# Reading a minibinder interface on acetolactate synthase

The target is a Roseobacteraceae protein annotated as acetolactate synthase, possibly a single domain of it. Its site combines a β-sheet surface, where hydrophobic side chains lie beside arginines, with loops bearing acidic and aromatic residues.

Target sequence: MAAQELQPISVPSGLEIALADVMLEEEAGIARFRFVSPALSGEDGLTFAEVADDLMWLCQGLVRPALEQQAWTSAQVVLSVSDQPTEFGIYDPNVVQYFQPFRLDGDECRWEDL

Starting minibinder, 70 residues: MKTIIEELLEEFQPELEKLLRESDDPKAGIRTVIKKILKRAGGSLSPDEVLSFKLKAKRRFAERMKELNQ

Structure prediction before any mutation:
């Protein structure tokens, strides 16, 4: 199986997006879902508000159910999308990247107010 | 070895404790201090680390507020 081939996900905005990495940090209590979308930095790039709505949709429809299947119990979830693959903890000024933290509350994802 | 964030948290600890005890709106005051800490850390943190710090700090101070309200 080729790890470099990412399967696209159909999101409401039509943005080309794929899940690139999942990090379940048990000690920190944070689950991270890292997405990639080359179109994020293109000439037709979406606003942050449009991307945030896609991330909420992904949290509710994909991420929360996946965490439930893993019996994950921590409420803190972070979704991110970048225009190219990134290494966690590395700053690359040439990468466009958005983050959206959520908190799981029952069967819902809620916006995390930071 | 302490990280820059850990050093800055120690530096700002008295201000943080004062906000928790005396402020009419401690959550807003703590957000301001967290922004100051992150500004002082500058570009030494990746976006992942910045967000992780904000989430951990929010959780810690929420716990501390509960302790003080008992």

The binder meets this site with helix 3 and the loop leading into it. Each variant is compared with the reference, the best design so far, and its substitutions are kept only if it becomes the new reference. All structures and effects on binding are computed estimates, untested by experiment.

## 1. K56Q

Problem: What does K56Q do by removing a positive charge from helix 3?

Solution: It is predicted to be neutral. The lysine only grazes target A28, whereas glutamine rests against it. Binder L55 also gains contact with target I30 and a backbone hydrogen bond to target Q76. These additions bring no clear advantage, and the starting design remains the reference.

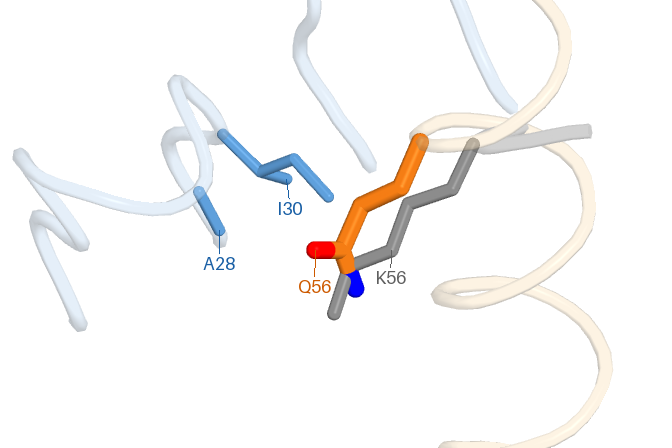
K56Q beside target A28 and I30, with the old side chain gray, the new one orange and target residues blue. Here and below, any dashes link polar atoms that lie close in one sampled model; the description keeps to bonds found in a majority of the models.

## 2. P47I and L51F

Problem: How does helix 3 fare with the larger hydrophobic side chains of P47I and L51F?

Solution: Predicted affinity falls sharply. In the reference, binder P47 lies against target Y91 and F99, while binder L51 sits on target V78, F99 and P101. The variant cannot be placed reliably on the target. Shape may matter as much as hydrophobicity here, though this pair does not separate the two effects.

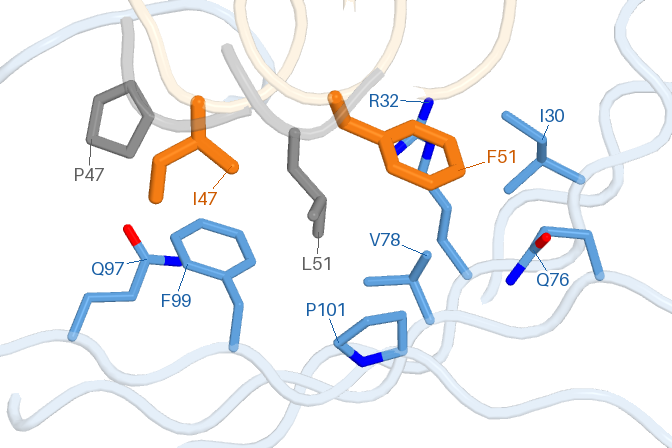
P47I and L51F laid onto the reference pose, near target V78, F99 and P101.

## 3. D48T and R59E

Problem: What follows when D48T removes one charge from helix 3 and R59E reverses another?

Solution: The pair is predicted to be strongly deleterious, with no dependable pose. Binder D48 ordinarily forms a salt bridge with target R34, touches F88 and F99, and hydrogen-bonds to the G89 backbone. Binder R59 bonds to the backbone of target A28. Threonine cannot form the salt bridge, and glutamate cannot donate hydrogen bonds as arginine does, so either could contribute.

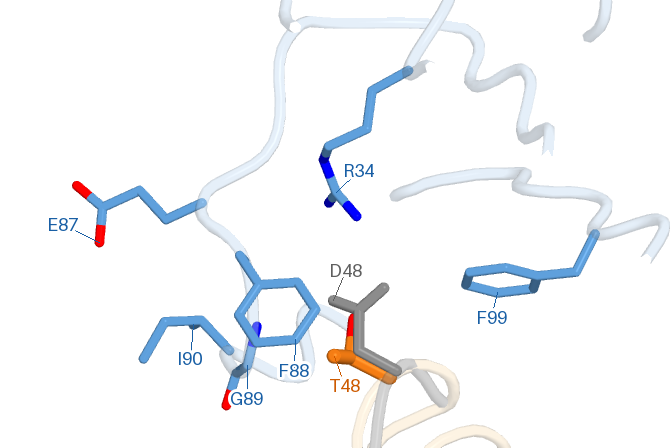
D48T laid onto the reference pose, among target R34, F88, G89 and F99.

## 4. D48K

Problem: What is the effect of reversing the charge at position 48 alone, with D48K?

Solution: There is a large fall in predicted affinity, and the binder's placement becomes uncertain. Lysine would bring a positive charge to the spot where aspartate pairs with target R34, probably turning attraction into repulsion.

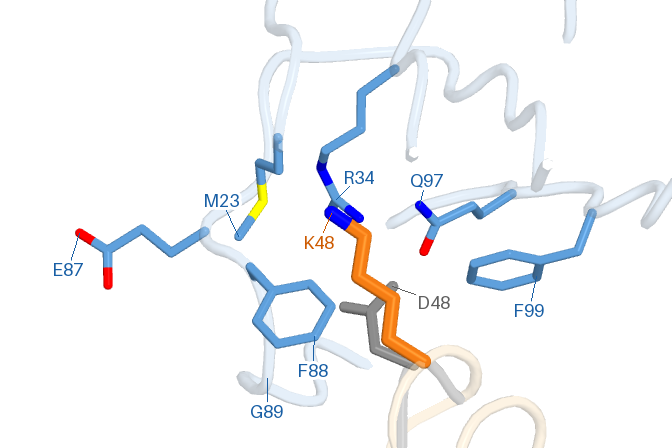
D48K overlaid on the reference pose, with target R34, F88, G89 and F99.

## 5. P47I

Problem: How does P47I behave on its own?

Solution: It is predicted to be strongly deleterious, and no convincing complex emerges. Proline's compact ring fits against target Y91 and F99 and restrains the backbone at the start of helix 3. Isoleucine may fail in either role. This substitution could account for variant 2, leaving the effect of L51F unknown.

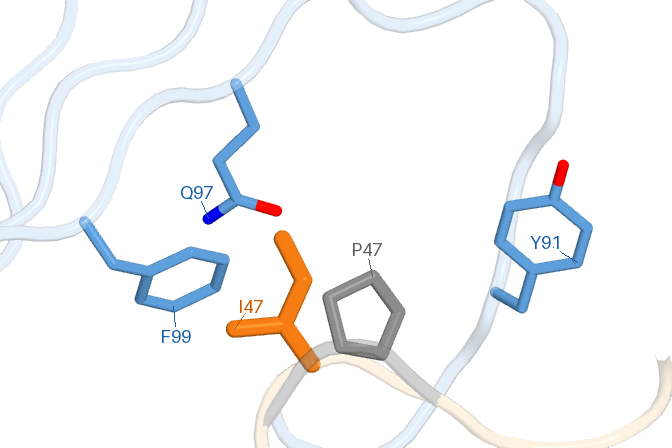
P47I laid onto the reference pose, beside target Y91, Q97 and F99.

## 6. L51A and K58R

Problem: Suppose L51A trims a side chain while K58R exchanges one base for another. What happens?

Solution: Predicted affinity falls, and the pose is unresolved. Alanine would cover less of the target's V78, F99 and P101 patch than leucine does. Arginine keeps the charge with which binder K58 pairs with target E112, but may not reproduce its hydrogen bond to the target D113 backbone. Lost packing is plausible, although neither substitution is isolated.

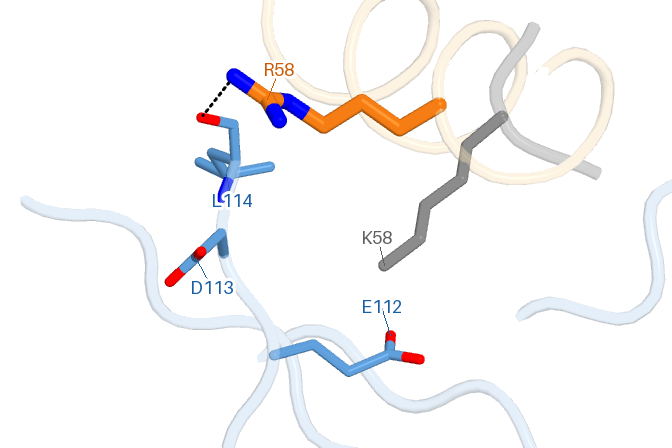
K58R near target E112, D113 and L114.

## 7. L55Q

Problem: What does L55Q do by placing an amide midway along helix 3?

Solution: Predicted affinity falls steeply. Binder L55 lies against target Q76 and L114 in the reference, while the variant has no trustworthy pose. Glutamine is similar in size, so the likely cost is burying a polar group where a hydrocarbon fits.

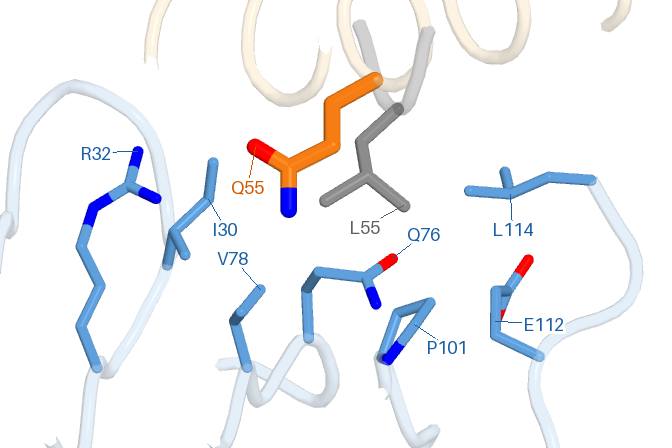
L55Q overlaid on the reference pose, among target I30, Q76, P101 and L114.

## 8. S46M

Problem: How does the loop before helix 3 respond to S46M?

Solution: The substitution is predicted to be highly deleterious, leaving the binder without a clear placement. Binder S46 nestles against target G89, I90 and Y91 and hydrogen-bonds to the G89 backbone. Methionine lacks the hydroxyl and is probably too long for this close approach.

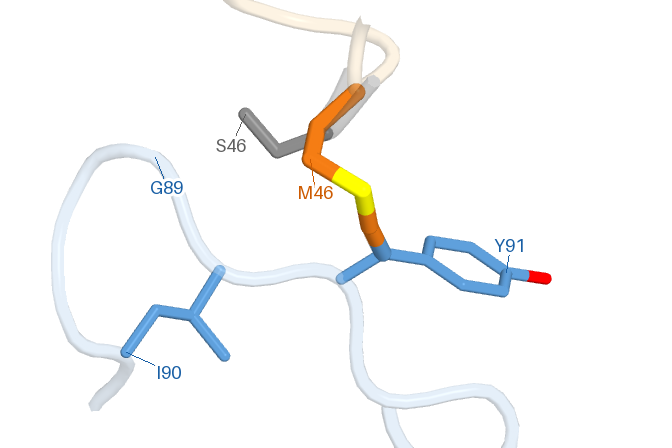
S46M beside target G89, I90 and Y91.

## 9. S46Y and K58N

Problem: What if S46Y keeps a hydroxyl in that loop, while K58N neutralizes a charge on helix 3?

Solution: Predicted affinity again falls a long way, with no reliable pose. Tyrosine holds its hydroxyl much farther out than serine, probably too far for the same bond to target G89. Asparagine gives up the salt bridge to target E112. Either loss might be responsible.

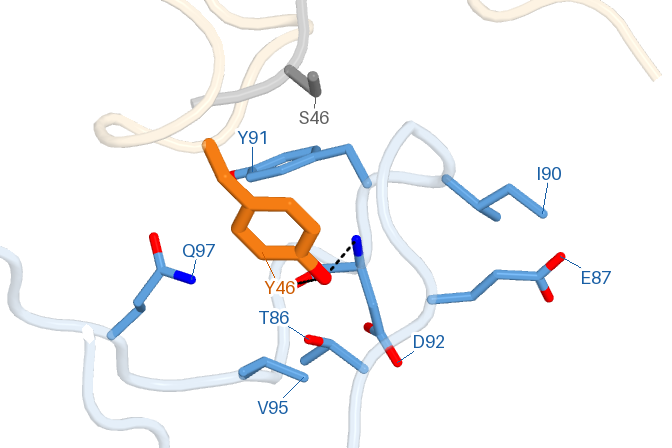
S46Y near target E87, I90, Y91 and D92.

## 10. R31K and A62E

Problem: What comes of combining R31K in helix 2 with A62E in helix 3?

Solution: Predicted affinity rises, and this variant becomes the reference. Binder position 31 only brushes target L114 with either side chain. Binder A62 has no consistent partner, but E62 forms a salt bridge with target R103, despite lying near the target's acidic E112. That bridge is the likelier source of the gain, though a contribution from R31K cannot be excluded.

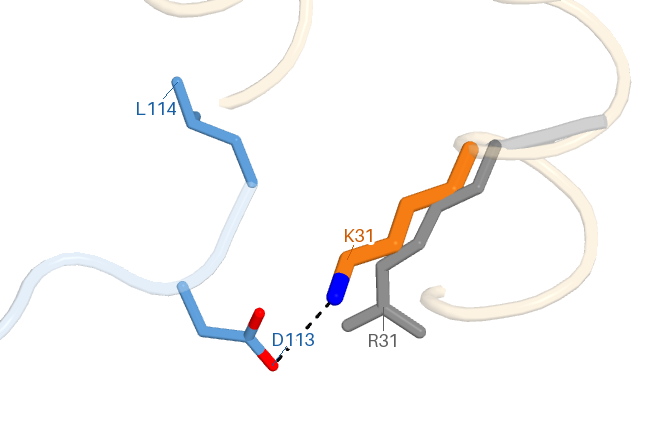
R31K near target D113 and L114.

## 11. D48E and S52D

Problem: D48E lengthens an acid, and S52D adds another one helical turn away. What is the result?

Solution: The pair is predicted to be beneficial and is carried into the new reference. Binder E48 keeps the aspartate's contacts with target R34, F88, G89 and F99. At binder position 52, a hydrogen bond to target R32 becomes a salt bridge, and the aspartate also touches target F88, although it sits near the like-charged target E25.

Elsewhere, binder E49 takes over from S46 in packing against target G89, binder R59 settles against target A28, and binder P47 loses touch with target F99. Binder K56 now lies close to the positive target R32. Matching the target's neighboring arginines with acids plausibly outweighs the costs.

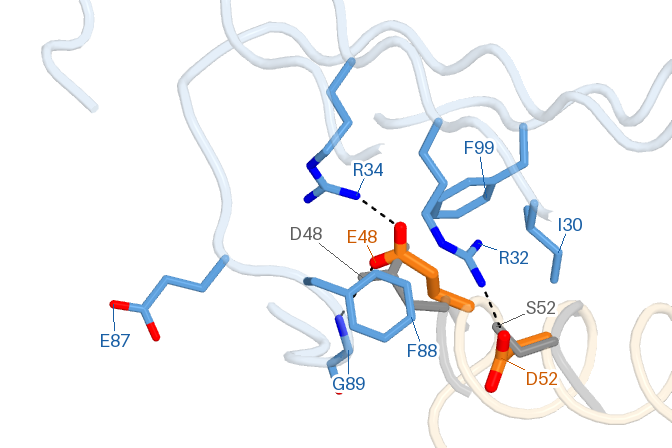
D48E and S52D with target R32, R34, F88, G89 and F99.

## 12. E48W

Problem: How does an aromatic side chain serve at position 48, in E48W?

Solution: Predicted affinity falls heavily, and the complex is no longer well defined. Target F88 and F99 might seem good company for tryptophan, but it cannot replace glutamate's salt bridge to target R34, and its bulk may crowd the loop around target G89.

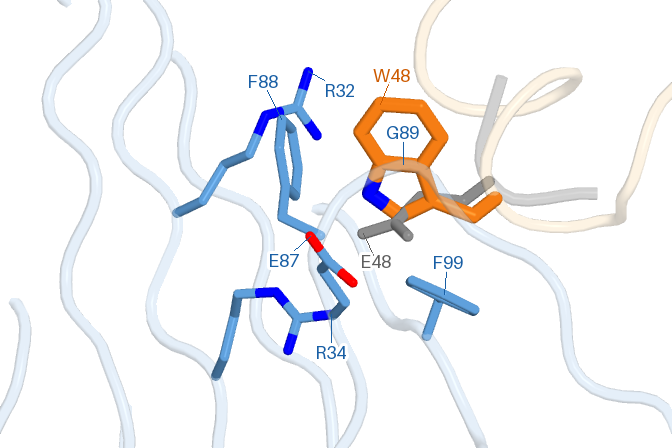
E48W among target R34, F88, G89 and F99.

## 13. L51Y

Problem: And what does a ring do at position 51, in L51Y?

Solution: It is predicted to be strongly deleterious, with no credible pose. Leucine fits the nonpolar surface of target V78, F99 and P101. Tyrosine is longer, flatter and tipped with a hydroxyl, so it probably suits that surface in neither shape nor polarity.

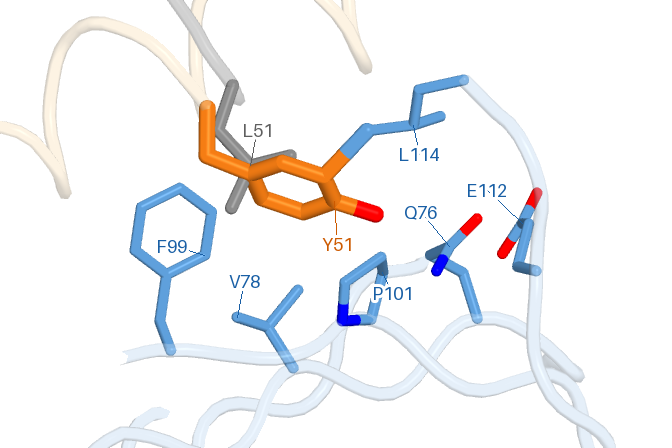
L51Y near target V78, F99 and P101.

## 14. K56Q

Problem: What does K56Q do in the present reference?

Solution: This time predicted affinity rises, and the variant becomes the reference. Here binder K56 pairs with target E25 and touches I30, but also lies close to target R32. Glutamine gives up those contacts to rest on target A28, and binder R59 gains contact with target G29.

Removing the charge may relieve repulsion beside R32, now the partner of binder D52. That repulsion is not seen in the starting design, which could explain the neutral result in variant 1.

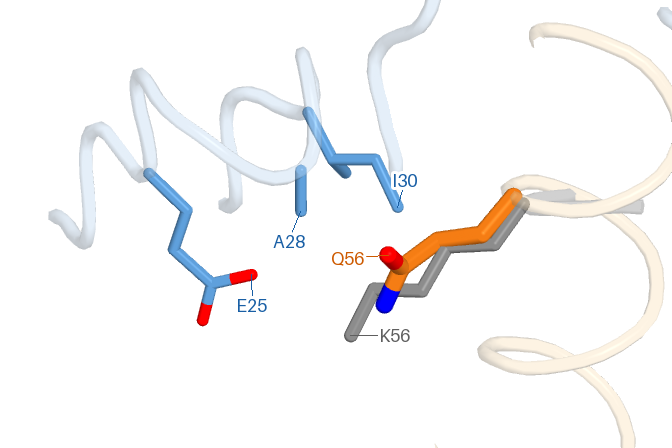
K56Q with target E25, A28 and I30.

## 15. K58Y and R59Y

Problem: What happens when K58Y and R59Y replace adjacent basic residues with rings?

Solution: Predicted affinity falls. Binder Y58 leans on target L114 but loses lysine's salt bridge to target E112 and its bond to the D113 backbone. Binder Y59 still covers target A28 and G29, without arginine's bonds to the E27 and A28 backbones. Binder L51 also loses contact with target F99. Ring packing appears to be a poor trade for these polar interactions.

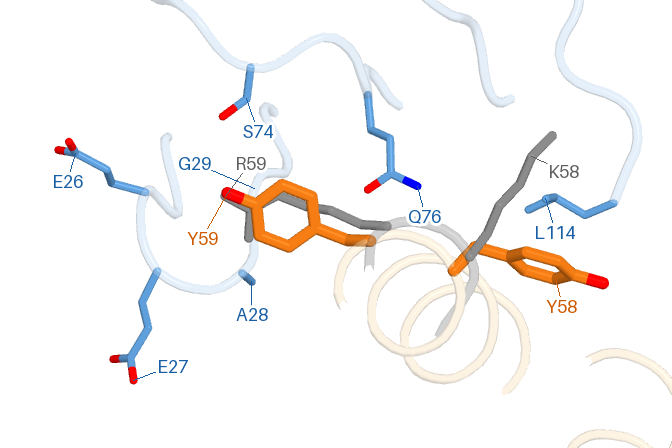
K58Y and R59Y near target E27, A28, G29 and L114.

## 16. E49D and R59E

Problem: How does the binder fare with a shorter acid, E49D, alongside R59E?

Solution: The combination is predicted to be highly deleterious, and its pose is uncertain. Aspartate may not reach target G89 as binder E49 does. Glutamate at 59 would forfeit arginine's backbone bonds and face a loop containing the acidic target E26 and E27. Its presence here and in variant 3 casts suspicion on R59E, without isolating it.

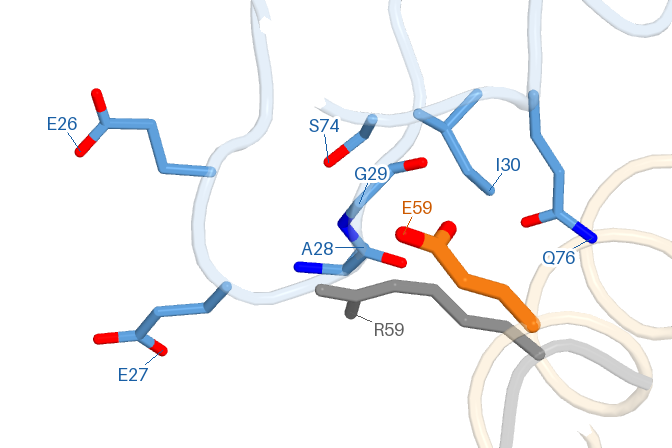
R59E laid onto the reference pose, beside target E26, E27, A28 and G29.

## 17. E48I and L51I

Problem: What do E48I and L51I do by introducing side chains that branch near the backbone?

Solution: A large fall in predicted affinity follows, with no dependable placement. Isoleucine at 48 cannot keep glutamate's polar bonds to target R34 and G89. At 51 it preserves hydrophobicity but changes the shape offered to target V78, F99 and P101. Losing the acid may be enough, so L51I cannot be judged separately.

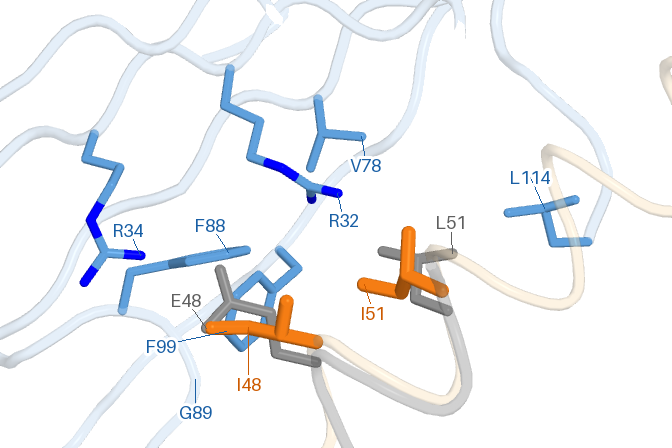
E48I and L51I among target R34, V78, F88 and F99.

## 18. E48D

Problem: What if E48D restores the starting residue at position 48?

Solution: Predicted affinity falls sharply. Aspartate retains the same target partners, R34, F88, G89 and F99, so its own contacts do not explain the result. Around it, binder S46 loses its hydrogen bond to target G89, binder E49 leaves G89, and binder D52 leaves target F88, while binder P47 regains target F99.

The shorter acid may shift the helix to keep its salt bridge. Since aspartate supports the starting interface, the need for glutamate's reach may depend on neighbors such as binder D52.

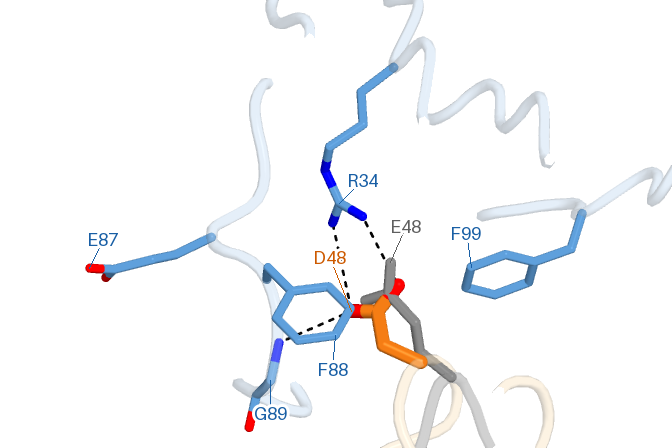
E48D with target R34, F88, G89 and F99.

## 19. D52V and E62R

Problem: What results when D52V makes one acidic position hydrophobic and E62R makes another basic?

Solution: The pair is predicted to be strongly deleterious. The salt bridges to target R32 and R103 disappear, and the binder adopts a different pose. There, binder V52 touches target A66 and Q70, while binder R62 pairs with target E26 and bonds to the L24 backbone. These contacts apparently do not compensate, and the share of each substitution is unknown.

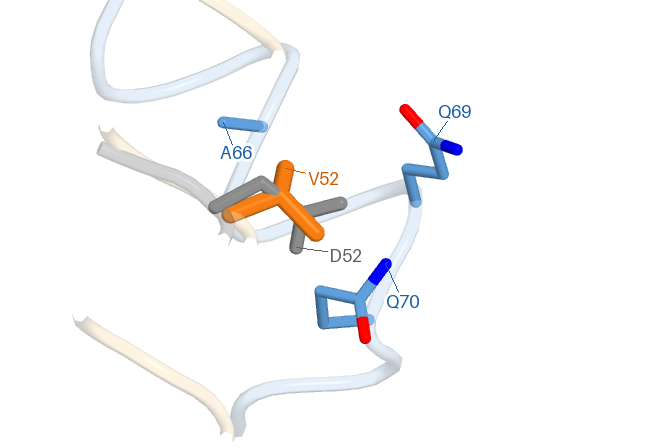
D52V near target A66, Q69 and Q70, with the reference binder laid onto the new pose.

## What this target wants from a binder

The best design is variant 14, carrying R31K, D48E, S52D, K56Q and A62E. Its predicted affinity is far above that of the start, and its interface is modeled with confidence.

Final sequence: MKTIIEELLEEFQPELEKLLRESDDPKAGIKTVIKKILKRAGGSLSPEEVLDFKLQAKRRFEERMKELNQ

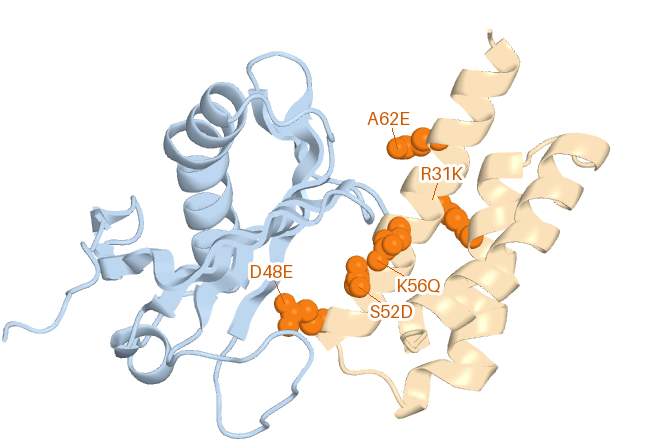
The final complex, with the target pale blue, the binder pale orange and side chains that differ from the start as orange spheres.

The predictions favor a helix whose acids meet the target's arginines: binder E48 with R34, D52 with R32, and E62 with R103. The evidence is most direct at 48, where length matters as well as charge in the final design. Support for 52 and 62 comes from paired substitutions.

Alongside these charges, they favor leucine at binder 51, over target V78, F99 and P101, and at 55, among target I30, Q76, P101 and L114. Small S46 and compact P47 suit the close approach to the target loop bearing G89 and Y91. Farther along, neutral glutamine is preferred at binder 56 once E48 and D52 are present. Binder K58 and R59 supply basic side chains that bond to the backbones of the target's acidic loops, though neither is varied alone.

The predictions disfavor bulk at binder 46, isoleucine at 47, loss of the acid at 48, tyrosine at 51 and a polar amide at 55. More tentatively, they argue against shrinking 51, removing the charge at 58 or placing an acid at 59.